# Changes to a minibinder against a Pseudomonadota sigma factor

Target, a sigma factor from Pseudomonadota (possibly a single domain): MGSATDGQQQLHILYRDHHGWLQGWLRKRLGDREQAADVAQDTFLRLLVSGRFPGDKESRSYLAQIARNLVIDQWRRLRIERAYLESIAHLPDPTRRVVNSY

Starting binder: MSEEELEERIRAIVKRVRRKFIRVVKMLKSSGSPNADKKIRQLYSFLVFVLGFEIAELAEEAEEEEEQ

Predicted structure:
Amino acid sequence: MGSATDGQQQLHILYRDHHGWLQGWLRKRLGDREQAADVAQDTFLRLLVSGRFPGDKESRSYLAQIARNLVIDQWRRLRIERAYLESIAHLPDPTRRVVNSY
Amino acid sequence: MSEEELEERIRAIVKRVRRKFIRVVKMLKSSGSPNADKKIRQLYSFLVFVLGFEIAELAEEAEEEEEQ
Repeated sequence: MGSATDGQQQLHILYRDHHGWLQGWLRKRLGDREQAADVAQDTFLRLLVSGRFPGDKESRSYLAQIARNLVIDQWRRLRIERAYLESIAHLPDPTRRVVNSY
Repeated sequence: MSEEELEERIRAIVKRVRRKFIRVVKMLKSSGSPNADKKIRQLYSFLVFVLGFEIAELAEEAEEEEEQ
């Protein structure tokens, strides 16, 4: 009867109690407010999708572990994109276009 | 904080939340999860909650800038 409500209530409580700390922790590492908010939201969404929630005593370490992995993945994608853009900057390519929106 | 800056910040929050909703809905539907519909409803409820929190934080930030 209350299991679905309990899981959603637990997610809201975790967000309320920890999102500010997590965003600050991420902002120090990423140097950008919007990137920090983006990764912080993904961290909590990972919990929703998986349905797995930490206990009260390990909440911040659990969240930080997820966030750390997301940051690594994000930086890996940015490095790949940057390397691609740099690789085509010298080449005479009549189809090359300016990349925007990132 | 200027009115233009506030408006831009609100739009960024809404855009990010909308993008997350769409992405996770697609992921849930493609995963074959037996509870996909229920999780989509939970996702909507959670992201509405998050939007309210981020708007409230922005309002607090704007007030702090005015107190000085």

All structures and binding outcomes here are predictions from modeled interfaces, not measurements.

## Round 1: K20M+Q42Y+F46Y

On binder helix 1, K20 formed salt bridges with target D38 and D42 and touched L45. On helix 2, Q42 met target Q8, and F46 lay among target L11, H12, Y15, F44, L45 and L48. For this combination, the model expected binding to fall sharply. The variant could not be placed reliably. Lost charge pairing or a hydroxyl in a largely nonpolar site could each have contributed.

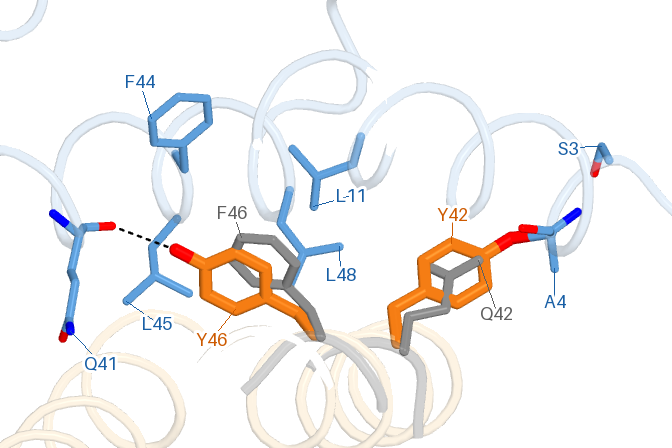
F46Y and Q42Y near target A4, L11, F44, L45 and L48, with old side chains gray, new ones orange and target residues blue. These views use one predicted model apiece and draw its polar contacts as dashes; the text counts only contacts that most of the models share.

## Round 2: R23F+L43A+F49H

R23 on helix 1 paired with target D42, while on helix 2, L43 contacted target L48 and F49 rested against target H12 and Y15. Swapping in these changes left a weaker predicted binder. F23 made no lasting contact, A43 only grazed L48, and H49 kept H12 but lost Y15. New contacts from binder V24, Q42 and L47 apparently did not compensate.

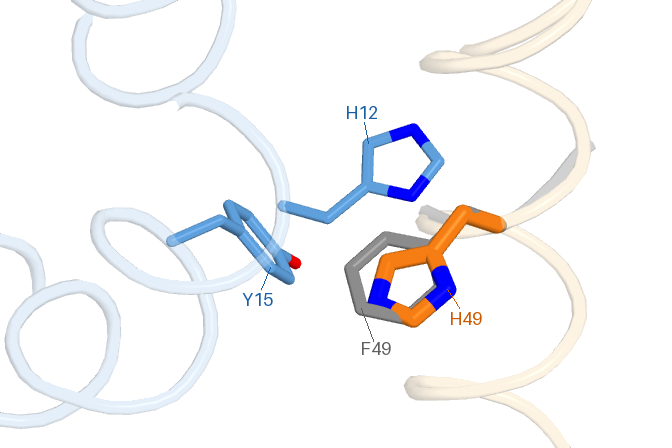
F49H beside target H12 and Y15.

## Round 3: K39R+Q42R

On helix 2, K39 hydrogen-bonded to the backbone of target V49, and Q42 lay against target Q8. Introduced into the current lead, the arginines produced a predicted loss in binding. R39 lost the hydrogen bond, and R42 only brushed target A4, G7 and Q8. Bulky charged groups may fit this uncharged patch poorly.

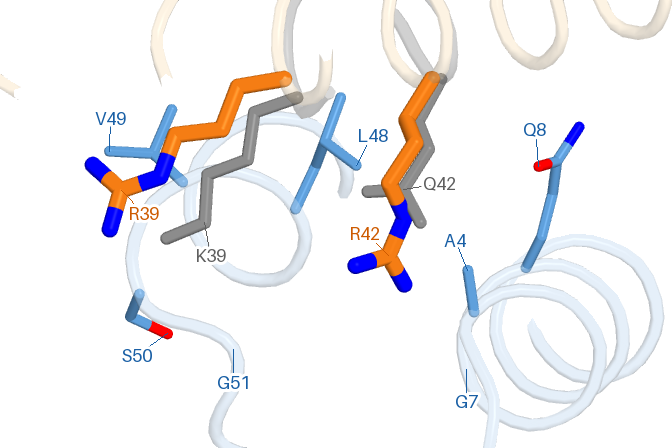
K39R and Q42R near target A4, G7, Q8 and V49.

## Round 4: Q42M+S45N

Both helix 2 residues faced target Q8, Q42 through packing and S45 through a hydrogen bond. This variant was predicted to bind better and became the current lead. M42 spread across target G7, Q8 and L48, with a backbone hydrogen bond to Q8. N45 kept its position's hydrogen bond and added packing against Q8. A flexible nonpolar chain beside a small amide probably covered this patch more fully, although binder F46 lost touch with L48.

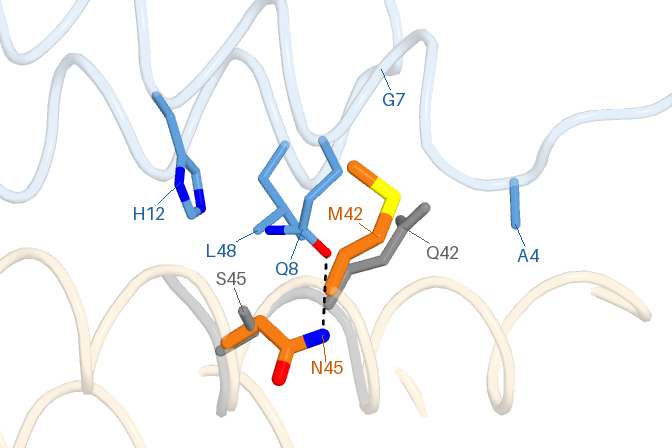
Q42M and S45N near target G7, Q8 and L48.

## Round 5: R23Y+E61W

R23 supplied a salt bridge to target D42, whereas E61 on helix 2 had no persistent partner. For this pair, the model expected binding to fall. Neither aromatic residue engaged the target. Binder R16 also lost its salt bridge to target E34, and binder N45 lost target Q8. Those indirect losses may have outweighed a new hydrogen bond from R16 to target Q41 and renewed contact between binder F46 and target L48.

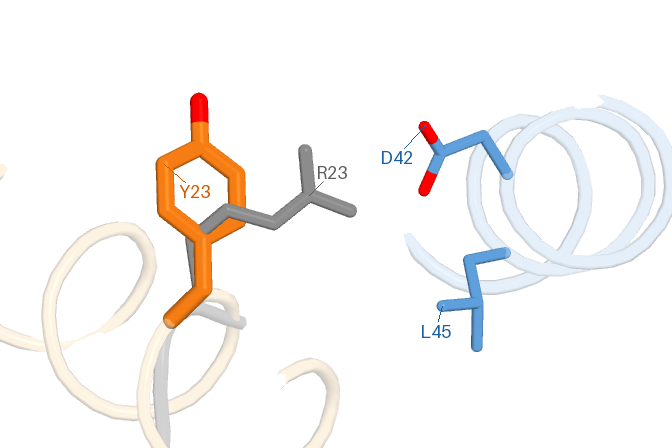
R23Y beside target D42 and L45.

## Round 6: M27E+A59L

M27 on helix 1 rested against target V49, and A59 on helix 2 had no regular contact with the target. Swapping in both changes gave a stronger predicted binder, which became the current lead. E27 only skimmed V49 and L59 stayed clear of the interface, so the contacts did not explain the gain. Attraction between E27 and nearby target R46 was one possibility.

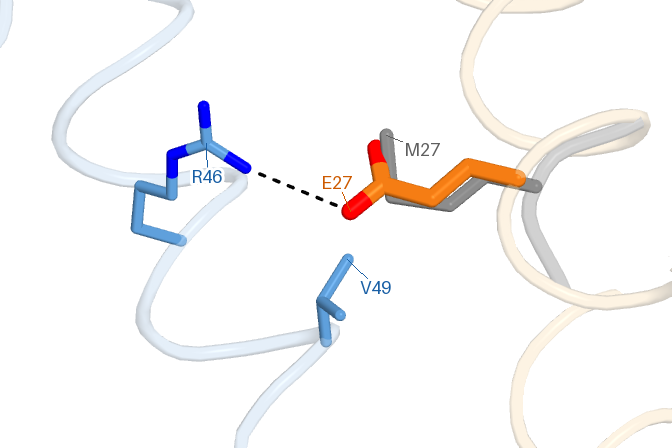
M27E beside target R46 and V49.

## Round 7: K20L+M42G

K20 bridged to target D38 and D42, and M42 covered target G7, Q8 and L48. In the current lead, these changes produced a large predicted loss in binding. No dependable complex emerged. Leucine offers acidic residues no polar partner, while glycine removes side-chain packing and tends to destabilize helices, so either change could have been responsible.

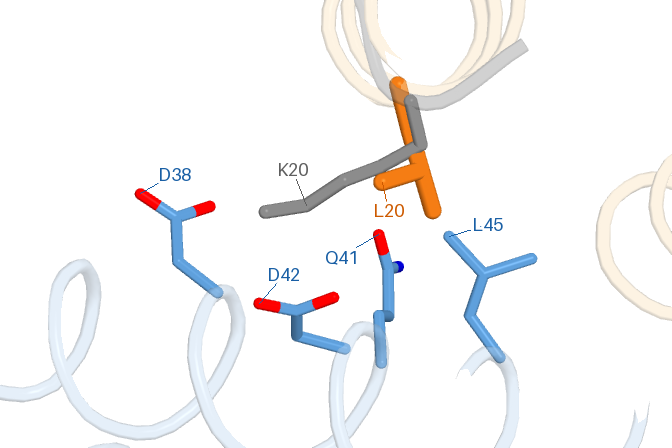
K20L near target D38, Q41, D42 and L45.

## Round 8: M42L+V50W+E54M

Along helix 2, M42 contacted target G7, Q8 and L48, V50 touched target Y15, and E54 hydrogen-bonded to target Y15 and Q41. This variant was predicted to bind far worse, and its position on the target was uncertain. Tryptophan may have crowded Y15, methionine could hardly replace the glutamate's hydrogen bonds, and branched leucine may have fitted less well at position 42.

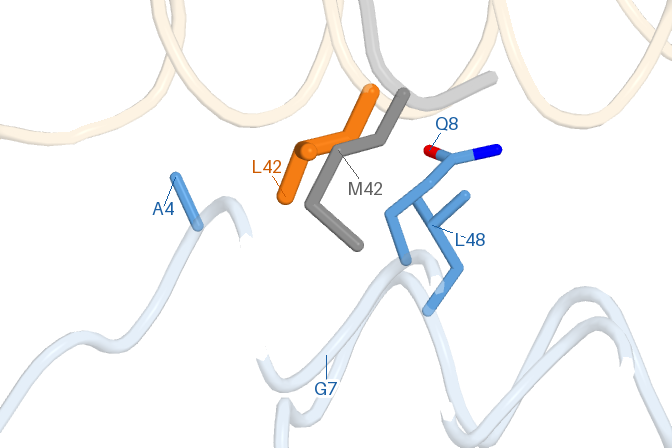
M42L near target A4, G7, Q8 and L48.

## Round 9: K39R+F46L

K39 bonded to the backbone of target V49, and F46 filled the site formed by target L11, H12, Y15, F44 and L45. For these changes, the model expected binding to fall steeply. R39 preserved the hydrogen bond this time, but L46 reached only L11. Leucine was probably too small to replace the ring, although the arginine may have added to the loss.

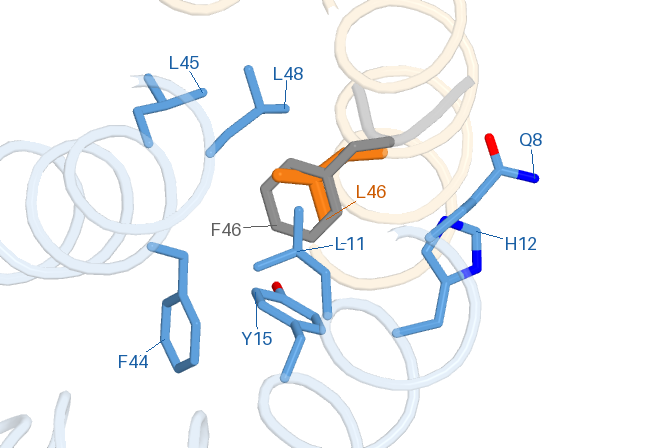
F46L among target L11, H12, Y15, F44 and L45.

## Round 10: K20D+F49L+E57D

K20 paired with target D38 and D42, F49 lay against target H12 and Y15, and E57 on helix 2 hydrogen-bonded to target H19. Swapping in this set left a much weaker predicted binder with no well-defined placement. Repulsion between D20 and the target's aspartates was a likely cause, though the shorter side chains at 49 and 57 could also have mattered.

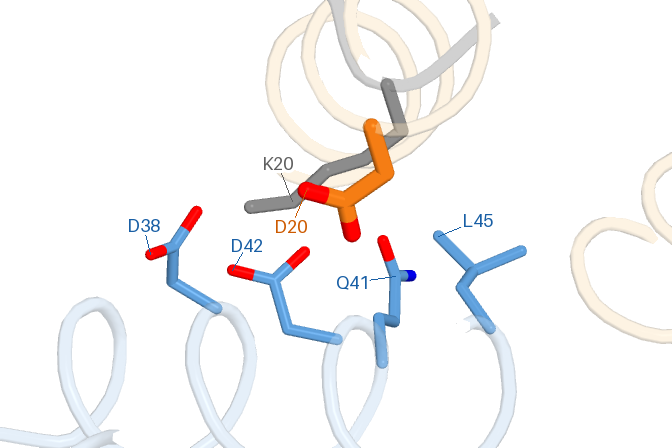
K20D near target D38, Q41, D42 and L45, with the variant superimposed on the earlier design's pose.

## Round 11: A12V+R19Q+F49W

On helix 1, A12 grazed target E34 and R19 formed a salt bridge with target D38. F49 met target H12 and Y15. Introduced into the current lead, the changes lowered predicted binding. V12 and Q19 had no stable contacts, whereas W49 kept the old partners and also reached target R16. The larger ring apparently could not offset other costs, such as the lost salt bridge.

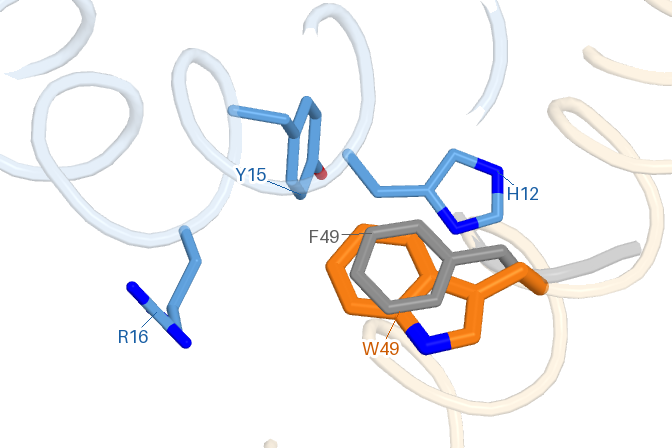
F49W beside target H12, Y15 and R16.

## Round 12: R9A+K39R+E57R

R9 on helix 1 touched the similarly charged target R33. K39 and E57 hydrogen-bonded to the target's V49 backbone and H19, respectively. This variant was predicted to bind worse. A9 removed both the charge conflict and the packing, and R39 kept its bond. R57 lost H19, as did binder F53, suggesting that disengagement from this histidine cost more than relieving the repulsion gained.

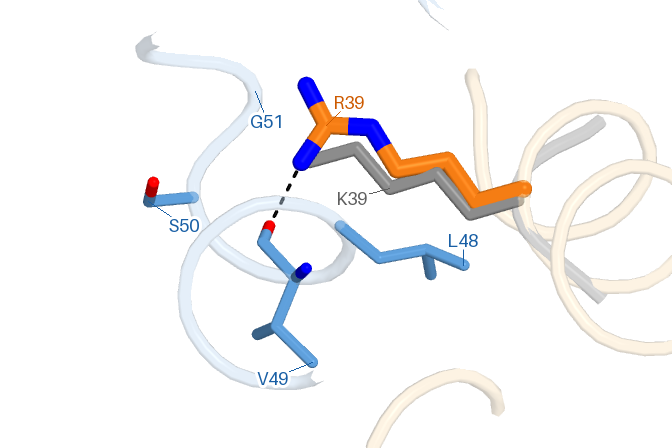
K39R near target L48, V49, S50 and G51.

## Round 13: R16Q+N45S

Binder R16, on helix 1, formed a salt bridge with target E34 and lay along A37, D38 and Q41. N45 engaged target Q8. For this pair, the model expected binding to drop. S45 retained both the hydrogen bond and packing with Q8, but Q16 made only a hydrogen bond to D38, and binder F53 lost target H19. Losing arginine's charge and reach was the likelier cause.

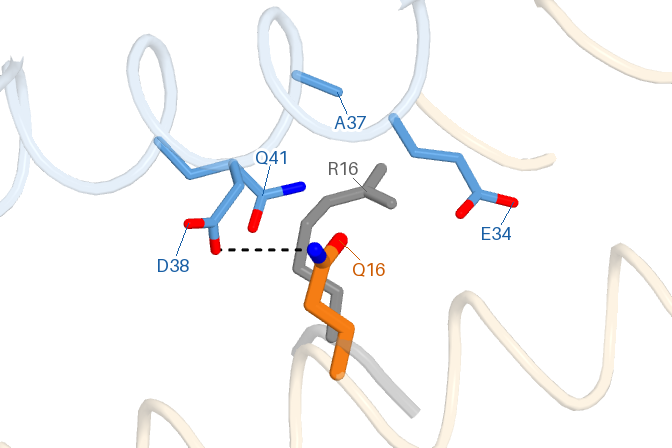
R16Q near target E34, A37, D38 and Q41.

## Round 14: N45Q+F46V

N45 hydrogen-bonded to target Q8, and the adjacent F46 contacted target L11, H12, Y15, F44 and L45. Swapping in these changes left a far weaker predicted binder that the model could not position with confidence. Valine probably left much of the phenylalanine site empty, echoing the leucine variant. The contribution of the longer amide at 45 was unresolved.

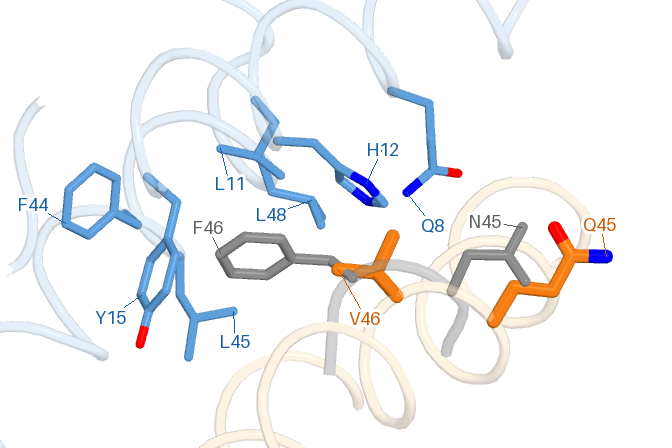
F46V and N45Q near target Q8, L11, Y15, F44 and L45, with the variant superimposed on the earlier design's pose.

## Round 15: R16Y+K38L

Binder R16 paired with target E34 and ran along A37, D38 and Q41, while K38 on helix 2 touched target A4. In the current lead, these changes caused a large predicted loss in binding, with no trustworthy arrangement of the complex. A rigid, neutral ring may have suited this acidic stretch poorly, although K38L could not be excluded as a cause.

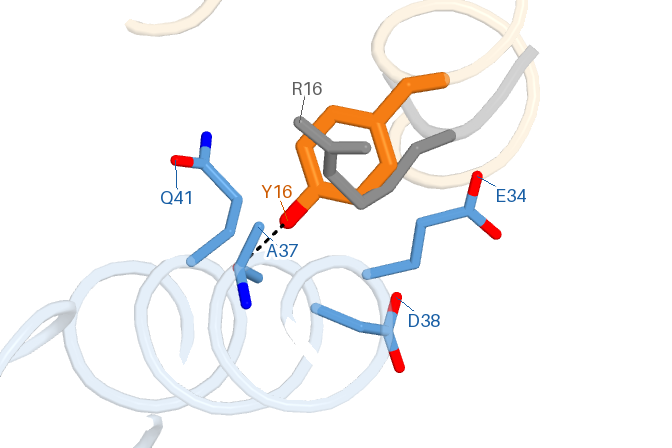
R16Y near target E34, A37, D38 and Q41.

## Round 16: R23M+F49L

R23 formed a salt bridge with target D42, and F49 contacted target H12 and Y15. This variant was predicted to bind about as well as the current lead, which was retained. M23 had no lasting partner and L49 touched only H12. The salt bridge and the ring's contact with Y15 therefore appeared dispensable, suggesting that the earlier losses involving these positions arose from the particular replacements or their accompanying changes.

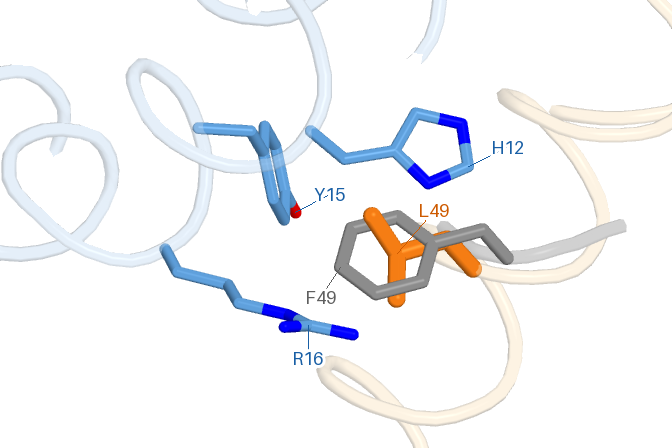
F49L beside target H12, Y15 and R16.

## Round 17: E27Q+K38T

E27 lightly touched target V49, and K38 lay against target A4. For these changes, the model expected binding to hold, and they were not carried forward. Q27 made fuller contact with V49 while T38 only brushed A4. These small shifts may have canceled, and a negative charge at 27 did not appear essential.

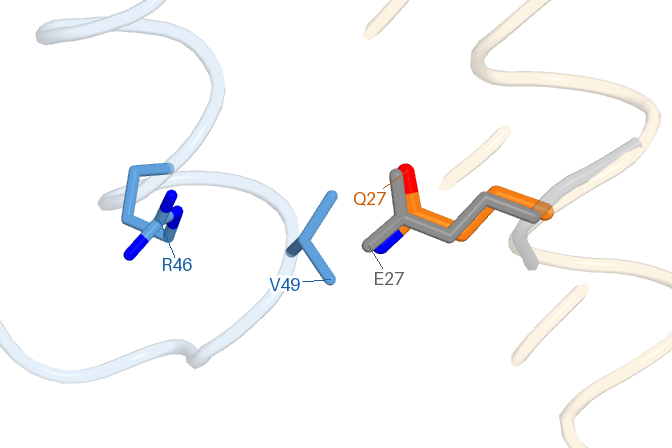
E27Q beside target R46 and V49.

## Round 18: K20N+K26R+F53I

K20 paired with target D38 and D42 and touched L45, whereas K26, also on helix 1, had no consistent partner. F53 on helix 2 contacted target Y15, R16 and H19. Swapping in these changes gave a stronger predicted binder, which became the current lead.

N20 hydrogen-bonded to target D38 and Q41 and still touched L45. R26 remained unengaged, and I53 kept Y15 and H19. Binder V24 gained target L45 and M42 gained target L11, although E54 lost its bond to target Q41 and R23 approached the similarly charged target R46. Unlike methionine, leucine or aspartate, asparagine can donate side-chain hydrogen bonds, which may explain why it could replace lysine. Its effect was not isolated.

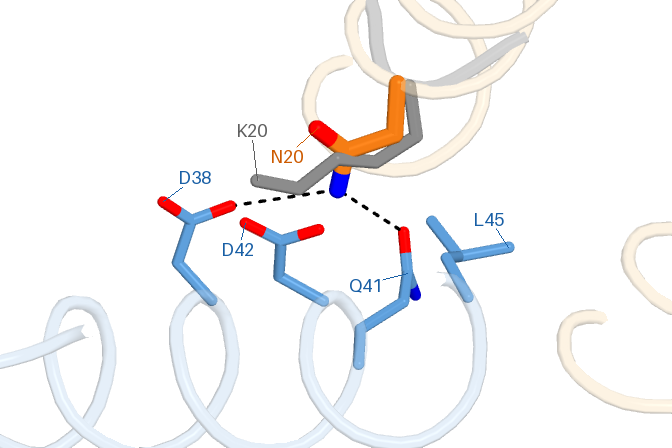
K20N near target D38, Q41, D42 and L45.

## Final design

The best design came from round 18 and carried K20N+K26R+M27E+Q42M+S45N+F53I+A59L. It was predicted to bind far better than the starting binder, through a confidently modeled interface in which binder E27 also formed a salt bridge with target R46.

Final binder: MSEEELEERIRAIVKRVRRNFIRVVRELKSSGSPNADKKIRMLYNFLVFVLGIEIAELLEEAEEEEEQ

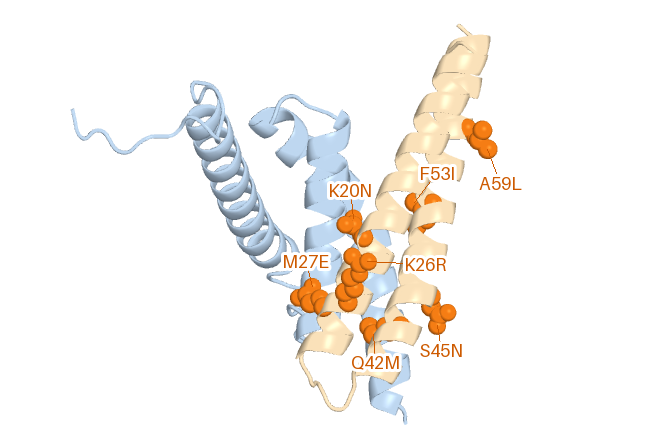
The final complex, with the target pale blue, the binder pale orange and side chains that differ from the start as orange spheres.

## What the predictions favor against this target

On binder helix 2, the predictions favored phenylalanine at 46, filling the site formed by target L11, H12, Y15, F44 and L45. Every variant with tyrosine, leucine or valine there fared far worse. Flexible, nonpolar methionine at 42 and a small hydrogen-bonding residue at 45 suited the patch around target Q8. The best design also kept nonpolar side chains at 49, 50 and 53 against target Y15, lysine at 39 for the V49 backbone, and glutamates at 54 and 57 for target Y15 and H19.

On helix 1, they favored arginines at 16 and 19 facing target E34 and D38, and a hydrogen-bond donor at 20, either lysine or asparagine. Positions 23, 27, 38 and 49 tolerated some substitutions.

The predictions disfavored nonpolar or acidic residues at 20, aromatic rings at 16 or 23, arginine at 39 or 42, and a bulky ring at 50. Because every round combined changes, these preferences remain inferences, best supported where different variants agreed, as at positions 20 and 46.